The starting design is a nanobody directed at the hydroxyacylglutathione hydrolase GloC of a Candidatus Acetothermia bacterium, possibly a single domain of it.

Target: MVFQVLETPGHTPGSVTFKSGGMLFTGDTLFAGSCGRTDFPGGDWRAMLASLKRLYELPGEFKVYPGHEWTTTLGDERRTNCFMRQALDEA

Starting nanobody: EVQLVESGGGLVQPGGSLRLSCTASGMISKYYAMGWYRQAPGNQRELAATITSRGYTFYADSVKGRFTISRDKNTVYLQMNSLKPEDTAVYYCHLNPIGYGRYNERYWGQGTQVTVSS

Predicted starting complex, target first:
């Protein structure tokens, strides 16, 4: 199994997303219907927006495994996640 | 601990207008989305319109051009123009703060009926 590491800062400066096959392990960057908090030390809202845009723009469909809560799909989040939509338009 | 107070529903003829409002009180995150979902009888709840705390707006295709969402502090407004019978539904205010996804769903209003009929 081969994992690509994508830098997806925002929750922390060092936050990453692991990509393997049709799976994304998004840690505290992307959640079902939401995204990670950026109000702790090292958090950065502009970085979060850029990271969500990077995830939006990945080609293809992915099962999303967040660090917390429910699994989802990248397709569903692209369509319905207002923070991901905002990131696409503003980042 | 967040409370949502909705108002503005009612009965209106096709082509008419209504304005919904929803005020959020309590501890609110700096970054959130707020707006309306709607549910007609027998259907799933669907997004109608949303606005983020930073002012980004998103509309369902079925309402685009007819509905306008706006925000003034902790109150959001949905101006609904050119109403059609298919807009008949219960409209639920929704507040979606960033963070753990599960807790976003706790912030729903009680719903307000909008009925578009001759």
């Amino acid at each position: 199994m081969v994992f690509q590491v994508l830098e997806t800062p925002g929750h922390t400066p060092g936050s990453v997303t692991f990509k393997s096959g049709g799976m994304l392990f998004t840690g505290d960057t992307l959640f079902a219907g939401s995204c990670g908090r950026t109000d702790f030390p090292g958090g950065d809202w502009r970085a979060m927006l850029a990271s969500l845009k990077r995830l939006y723009e990945l080609p293809g469909e992915f099962k999303v495994y967040p660090g917390h809560e429910w699994t989802t799909t990248l397709g569903d989040e692209r369509r319905t996640n207002c923070f991901m939509r905002q990131a696409l338009d503003e980042a | 601990e967040v409370q949502l107070v909705e108002s503005g529903g009612g009965l209106v003829q096709p082509g008419g207008s209504l304005r919904l409002s929803c005020t959020a009180s309590g501890m609110i995150s700096k970054y959130y989305a707020m707006g309306w979902y709607r549910q007609a009888p027998g259907n799933q709840r669907e997004l109608a319109a949303t606005i983020t705390s930073r002012g980004y707006t998103f509309y369902a295709d079925s309402v685009k051009g007819r509905f306008t969402i706006s925000r003034d502090k902790n109150t959001v407004y949905l101006q609904m123009n050119s109403l059609k019978p298919e807009d008949t539904a219960v409209y639920y205010c929704h507040l979606n703060p960033i963070g753990y996804g599960r807790y976003n769903e706790r912030y729903w209003g009680q719903g307000t009926q909008v009925t578009v009929s001759s």

Numbering is sequential along each chain, not by an antibody scheme. All structures and effects on binding are a model's predictions, and none is measured.

In CDR1, Tyr31 rests on target Trp45, and Ala33 on target Cys82 and Phe83. In CDR2, Thr52 and Tyr56 meet a target helix at Arg85, Gln86 and Asp89. CDR3 runs along the target loop from Gly33 to Arg37. Each mutant is compared with the template, the best design so far.

The first mutant is Gly99→Arg + Arg102→Phe, in CDR3. Gly99 hydrogen-bonds through its backbone to target Ser34 and Cys35, while Arg102 grazes target Glu69. This binder is predicted to underperform the template by far. Its pose is uncertain; a long side chain may crowd the loop, but the mutations cannot be separated.

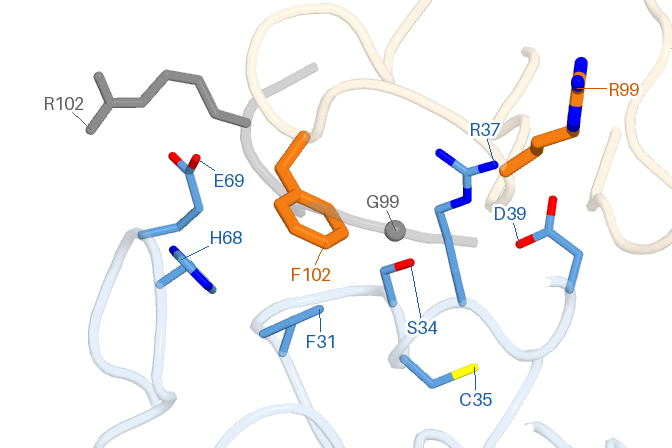
Gly99→Arg + Arg102→Phe, overlaid on the template's pose near target Ser34, Cys35 and Glu69, with old side chains gray, new ones orange and target residues blue. Dashes in these pictures mark polar contacts in a single prediction; the discussion ignores those that don't recur across predictions.

Pro97→Gln + Arg102→Tyr replaces a proline whose backbone bonds to target Ser34, and the same arginine. Predicted affinity falls. No reliable pose emerges, though losing proline's rigidity could loosen CDR3.

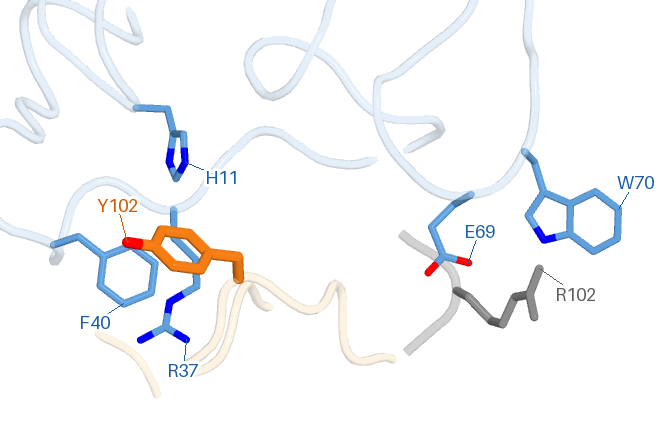
Arg102→Tyr, overlaid on the template's pose near target Glu69 and Trp70.

Tyr31→Phe removes the hydroxyl from the ring lying on target Trp45. The mutant likely ranks below the template. The model cannot place it confidently, so a need for polarity here is only a guess.

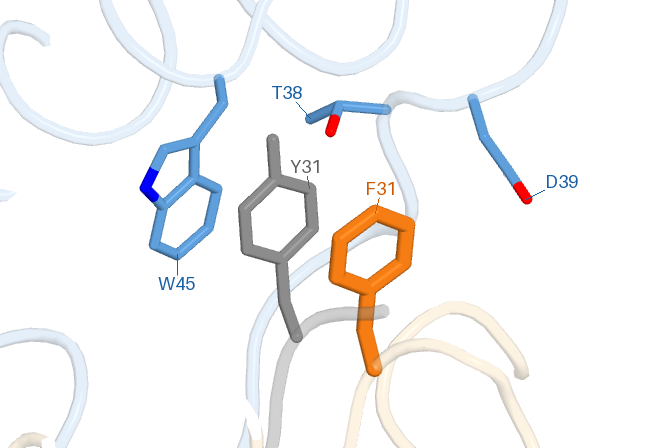
Tyr31→Phe beside target Thr38, Asp39 and Trp45.

Gly99→Lys changes only the glycine bonded to target Ser34 and Cys35. The binder is expected to underperform the template badly. Its placement is unresolved, but lysine may lack room and be repelled by nearby target Arg37.

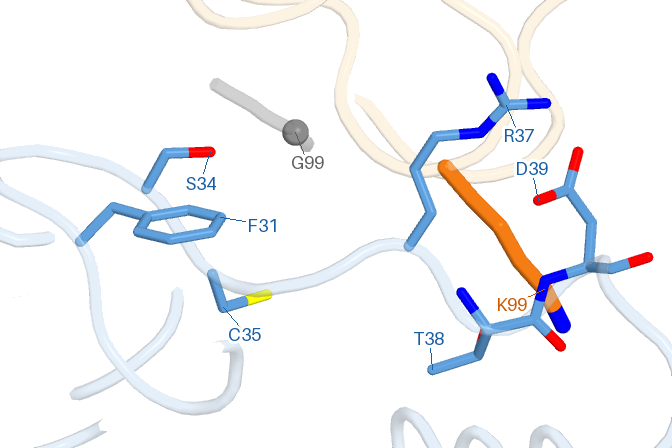
Gly99→Lys, overlaid on the template's pose near target Ser34, Cys35 and Arg37.

Asn96→Leu + Gly99→Tyr pairs a change at that glycine with replacement of an asparagine bonded to the backbone of target Gly33. Computed affinity decreases, and no dependable pose is found. Leucine's side chain cannot hydrogen-bond and tyrosine adds bulk, so either could be responsible.

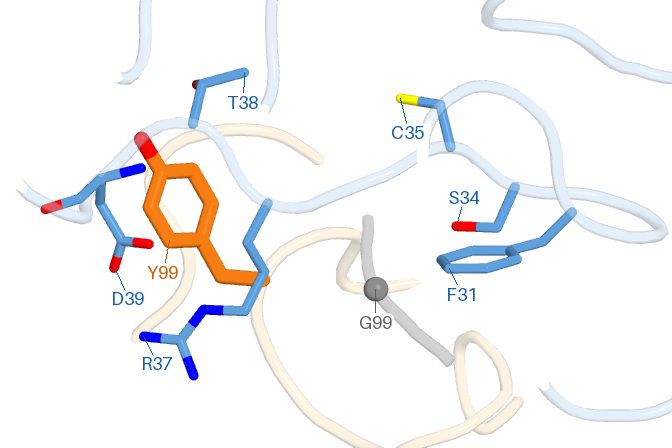
Gly99→Tyr, overlaid on the template's pose near target Phe31, Ser34 and Cys35.

Thr52→Asn + Ile98→Val alters two CDRs. Thr52 hydrogen-bonds to target Gln86, and Ile98 lies against target Cys35, Arg37, Trp45 and Phe83. The mutant likely ranks above the template, and it takes over that role. Asn52 keeps the Gln86 bond and adds packing on Cys82 and Phe83. Val98 leaves Trp45 but gains a backbone bond to target Ser34, while binder Tyr31 also leaves Trp45 and binder Arg54 meets it. A closer fit against the helix is plausible, although neither mutation can take sole credit.

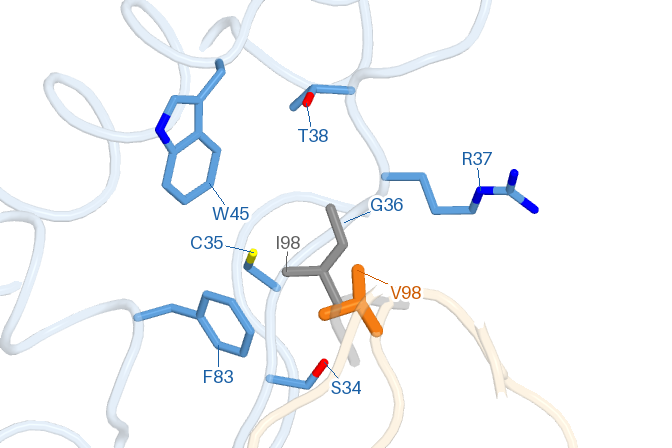
Ile98→Val among target Cys35, Arg37, Trp45 and Phe83.

In Tyr56→Asp + Gly101→Thr, the outgoing tyrosine covers target Cys82, Arg85, Gln86 and Asp89, hydrogen-bonding to Asp89 and the Arg85 backbone. The glycine brushes target His68. This binder is predicted to fall far short of the template and has no trustworthy pose. Aspartate would bring negative charge near target Asp89 and Glu90, though threonine may also hurt.

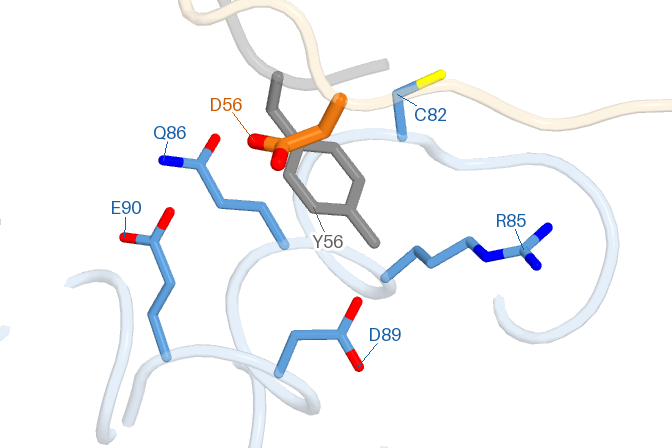
Tyr56→Asp beside target Arg85, Gln86, Asp89 and Glu90.

Tyr31→Gln replaces a ring that now rests on target Asp39. Predicted affinity is about level, and the template stays. Gln31 bonds to the backbone of target Gly36 and Thr38 and packs on Phe83, perhaps offsetting contacts lost by binder Ala33 and Pro97.

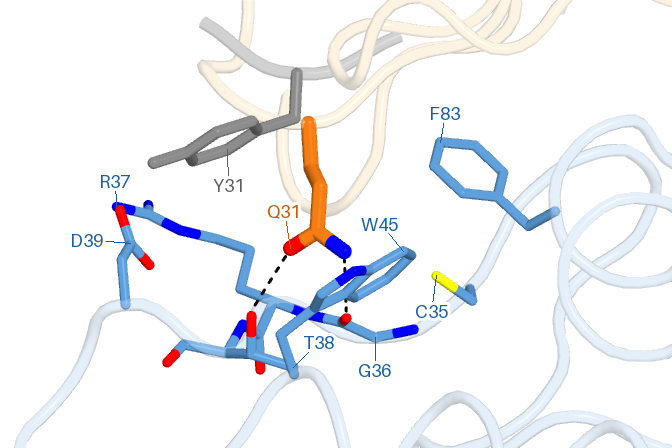
Tyr31→Gln near target Gly36, Thr38 and Phe83.

Phe58→Tyr adds a hydroxyl to a CDR2 ring packed on target Arg85. The mutant likely ranks higher and becomes the template. Tyr58 lies on target Arg79 and Thr80, binder Asn52 gains a bond to the target Cys82 backbone, and binder Tyr31 returns to Trp45. The hydroxyl shows no bond of its own, so the benefit may come from reseating CDR2.

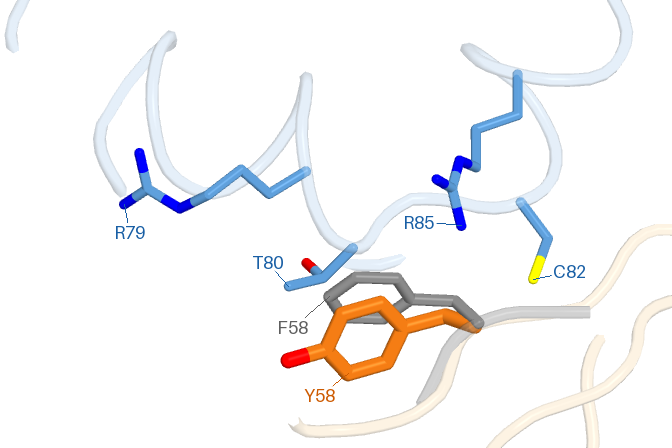
Phe58→Tyr near target Arg79, Thr80 and Arg85, with the old binder overlaid on the new pose.

Asn52→Ser + Tyr58→Phe takes that hydroxyl off again and shortens the asparagine engaging target Cys82, Phe83 and Gln86. The binder is expected to underperform the template by a wide margin. Phe58 retains the Arg79 and Thr80 contacts, whereas Ser52 only skims Cys82. That casts suspicion on serine's short reach, but the reversal at 58 may contribute.

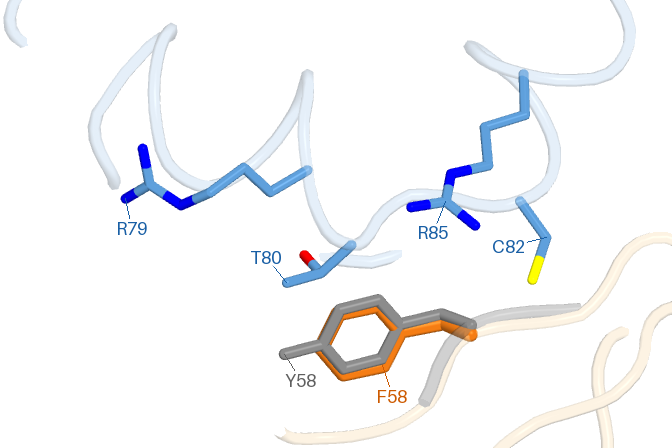
Tyr58→Phe beside target Arg79 and Thr80.

Asn96→Asp puts a charge on the side chain bonded to the target Gly33 backbone. Modelled affinity is roughly unchanged, so the mutation is not kept. The pose shifts and Asp96 bonds to target Ser34, possibly compensating as binder Val98 loses Arg37 and binder Gly99 loses Cys35.

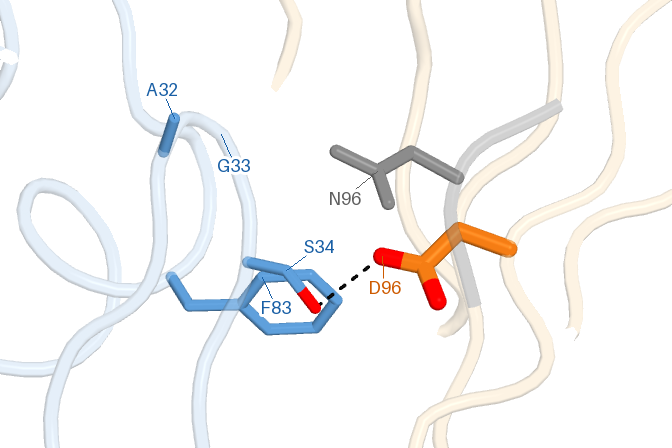
Asn96→Asp near target Gly33 and Ser34.

Gly99→Tyr, now alone, replaces the glycine paired backbone to backbone with target Cys35. The mutant likely ranks below the template. The bond disappears, and the ring makes only glancing contact with target Phe31 and the loop, despite new packing farther along CDR3. As with lysine and arginine, a large side chain probably obstructs close approach.

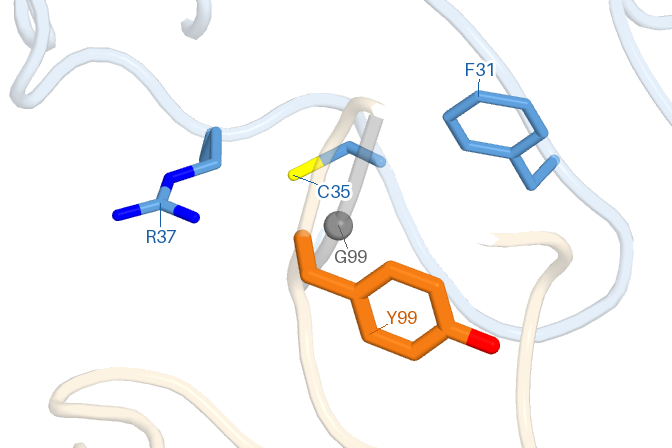
Gly99→Tyr beside target Phe31, Cys35 and Arg37.

Tyr56→Gln replaces a ring that lies across target Arg85, Gln86, Asp89 and Glu90 and bonds to both acids. This binder is predicted to do much worse than the template. With no credible pose, the inference is that a flexible amide cannot supply tyrosine's broad surface and reach.

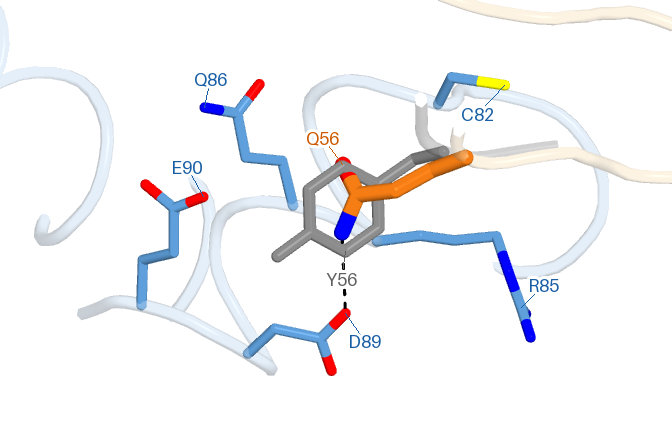
Tyr56→Gln beside target Arg85, Gln86, Asp89 and Glu90.

Tyr31→Asp + Thr57→Ile changes the ring on target Trp45 and a threonine whose backbone bonds to target Arg85. Predicted affinity drops. Asp31 finds no lasting partner, Ile57 loses the bond, and binder Asn52 releases the target Cys82 backbone. Losses at either site could explain it.

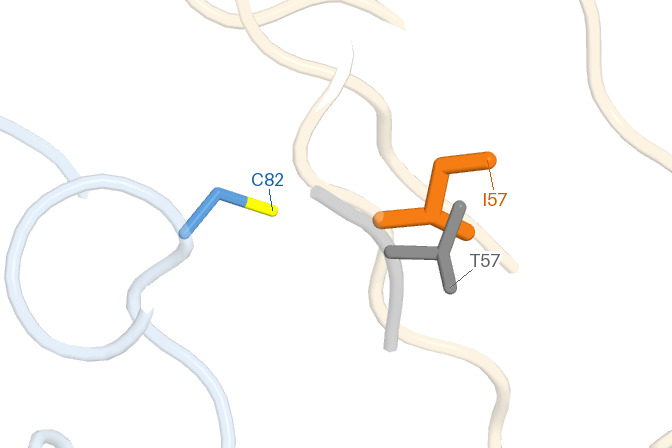
Thr57→Ile near target Cys82.

Ala33→Glu enlarges a CDR1 residue that now only brushes target Phe83. The mutant likely ranks alongside the template, which stands. Glu33 touches the target only lightly, and binder Gly99 trades its Cys35 bond for one to target Arg37. There seems to be room here but little to gain.

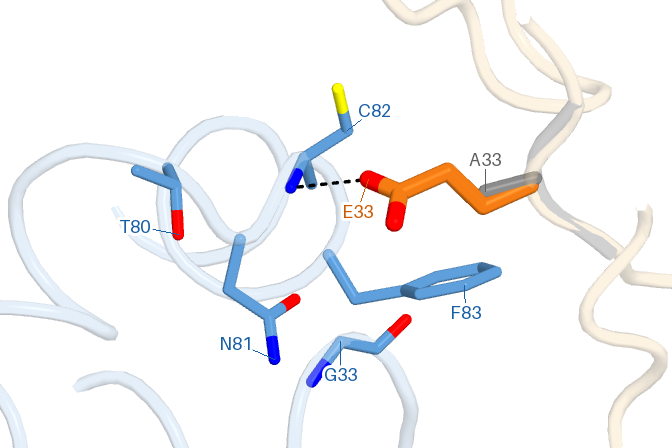
Ala33→Glu near target Gly33, Thr80, Cys82 and Phe83.

Asn52→Val removes the amide that bonds to target Gln86 and the Cys82 backbone and packs on Phe83. The binder is expected to underperform the template severely. Val52 hardly reaches the helix, and binder Arg54 and Tyr56 lose their links to target Glu90. Together with the threonine and serine designs, this suggests that the position needs both asparagine's reach and its polarity.

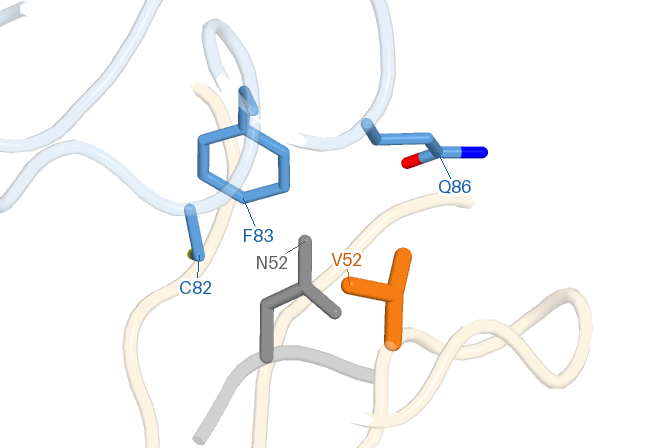
Asn52→Val beside target Cys82, Phe83 and Gln86.

Tyr103→Gly strips a CDR3 side chain with no persistent target contact. Computed affinity rises, making this the new template. Gly103 merely grazes target Trp70, but binder Arg102 now packs on target Ala32 and Trp70, while CDR2 gives up some contacts, including Asn52's bond to Cys82. Glycine probably lets the loop bend closer to the target.

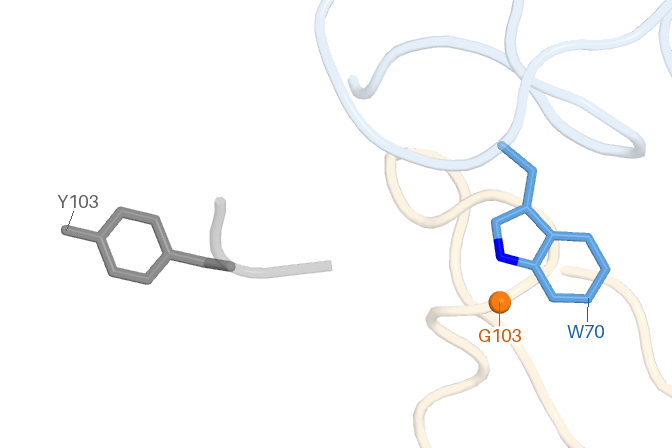
Tyr103→Gly near target Trp70, with the old binder overlaid on the new pose.

Asn104→Ser shortens a CDR3 residue that packs on and hydrogen-bonds to target Glu69. The mutant likely ranks level with the template and is not adopted. Ser104 holds no consistent contact, so that bond appears to contribute little.

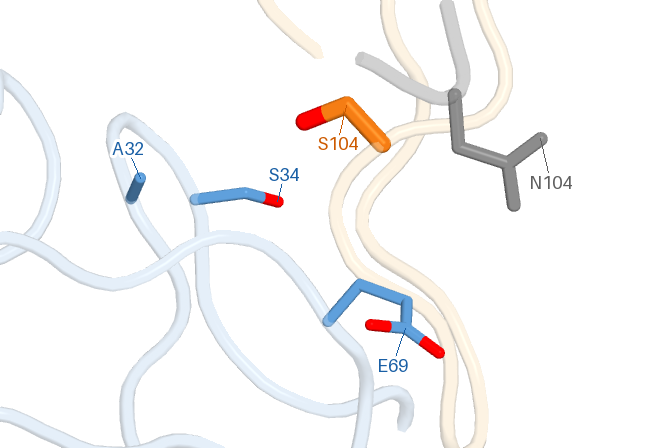
Asn104→Ser near target Ala32, Ser34 and Glu69.

Tyr32→Val + Tyr56→Leu replaces one ring that skims target Phe83 and another that covers the helix and bonds to target Asp89 and Glu90. This binder is predicted to trail the template by far, and its pose is undetermined. Leucine cannot make those bonds, which fits the other results at 56, but valine's share is unknown.

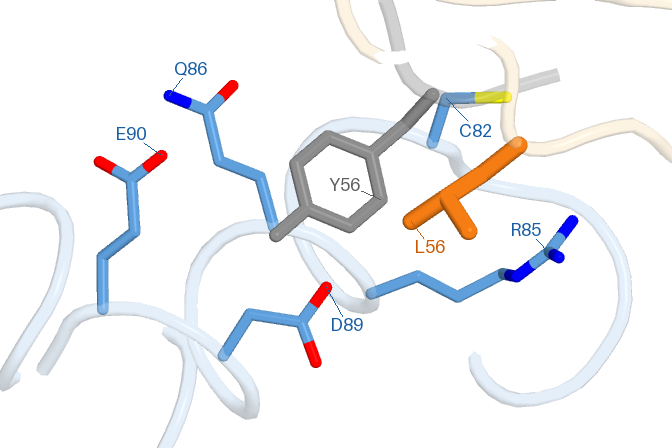
Tyr56→Leu beside target Arg85, Gln86, Asp89 and Glu90.

The best design carries Thr52→Asn + Phe58→Tyr + Ile98→Val + Tyr103→Gly. It is predicted to bind far better than the start, with a confidently modelled interface.

Final nanobody: EVQLVESGGGLVQPGGSLRLSCTASGMISKYYAMGWYRQAPGNQRELAATINSRGYTYYADSVKGRFTISRDKNTVYLQMNSLKPEDTAVYYCHLNPVGYGRGNERYWGQGTQVTVSS

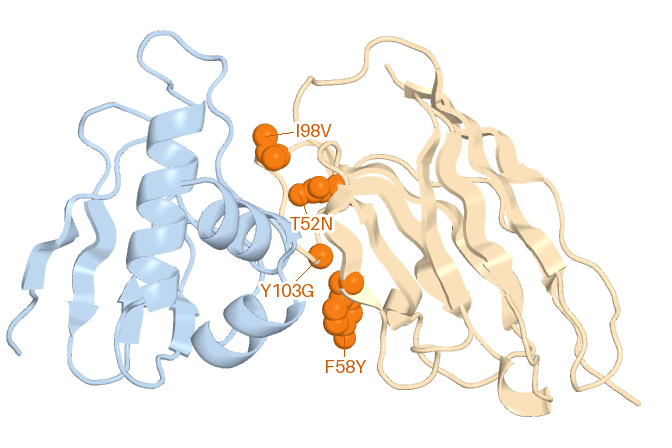
The final complex, with the target pale blue, the binder pale orange and side chains that differ from the start as orange spheres.

Against this target, the predictions favor a CDR2 that combines packing with hydrogen bonds along the helix from Cys82 to Glu90. Binder position 52 does best with asparagine, facing target Cys82, Phe83 and Gln86, and 56 with tyrosine, reaching target Asp89 and Glu90. Binder Arg54 adds a salt bridge to Glu90, and tyrosine is preferred to phenylalanine at 58, beside target Thr80.

In CDR3, they favor a compact hydrophobic residue at 98 against target Cys35 and Phe83, although valine was introduced only together with Asn52. Glycine suits 99, where the backbone pairs with target Cys35, and 103, where it seems to let binder Arg102 reach target Trp70. Binder positions 33, 96 and 104 tolerate the substitutions tried, and 31 accepts glutamine. The changes to avoid are bulky or basic side chains at 99, valine and probably serine at 52, phenylalanine at 31, and loss of the tyrosine at 56.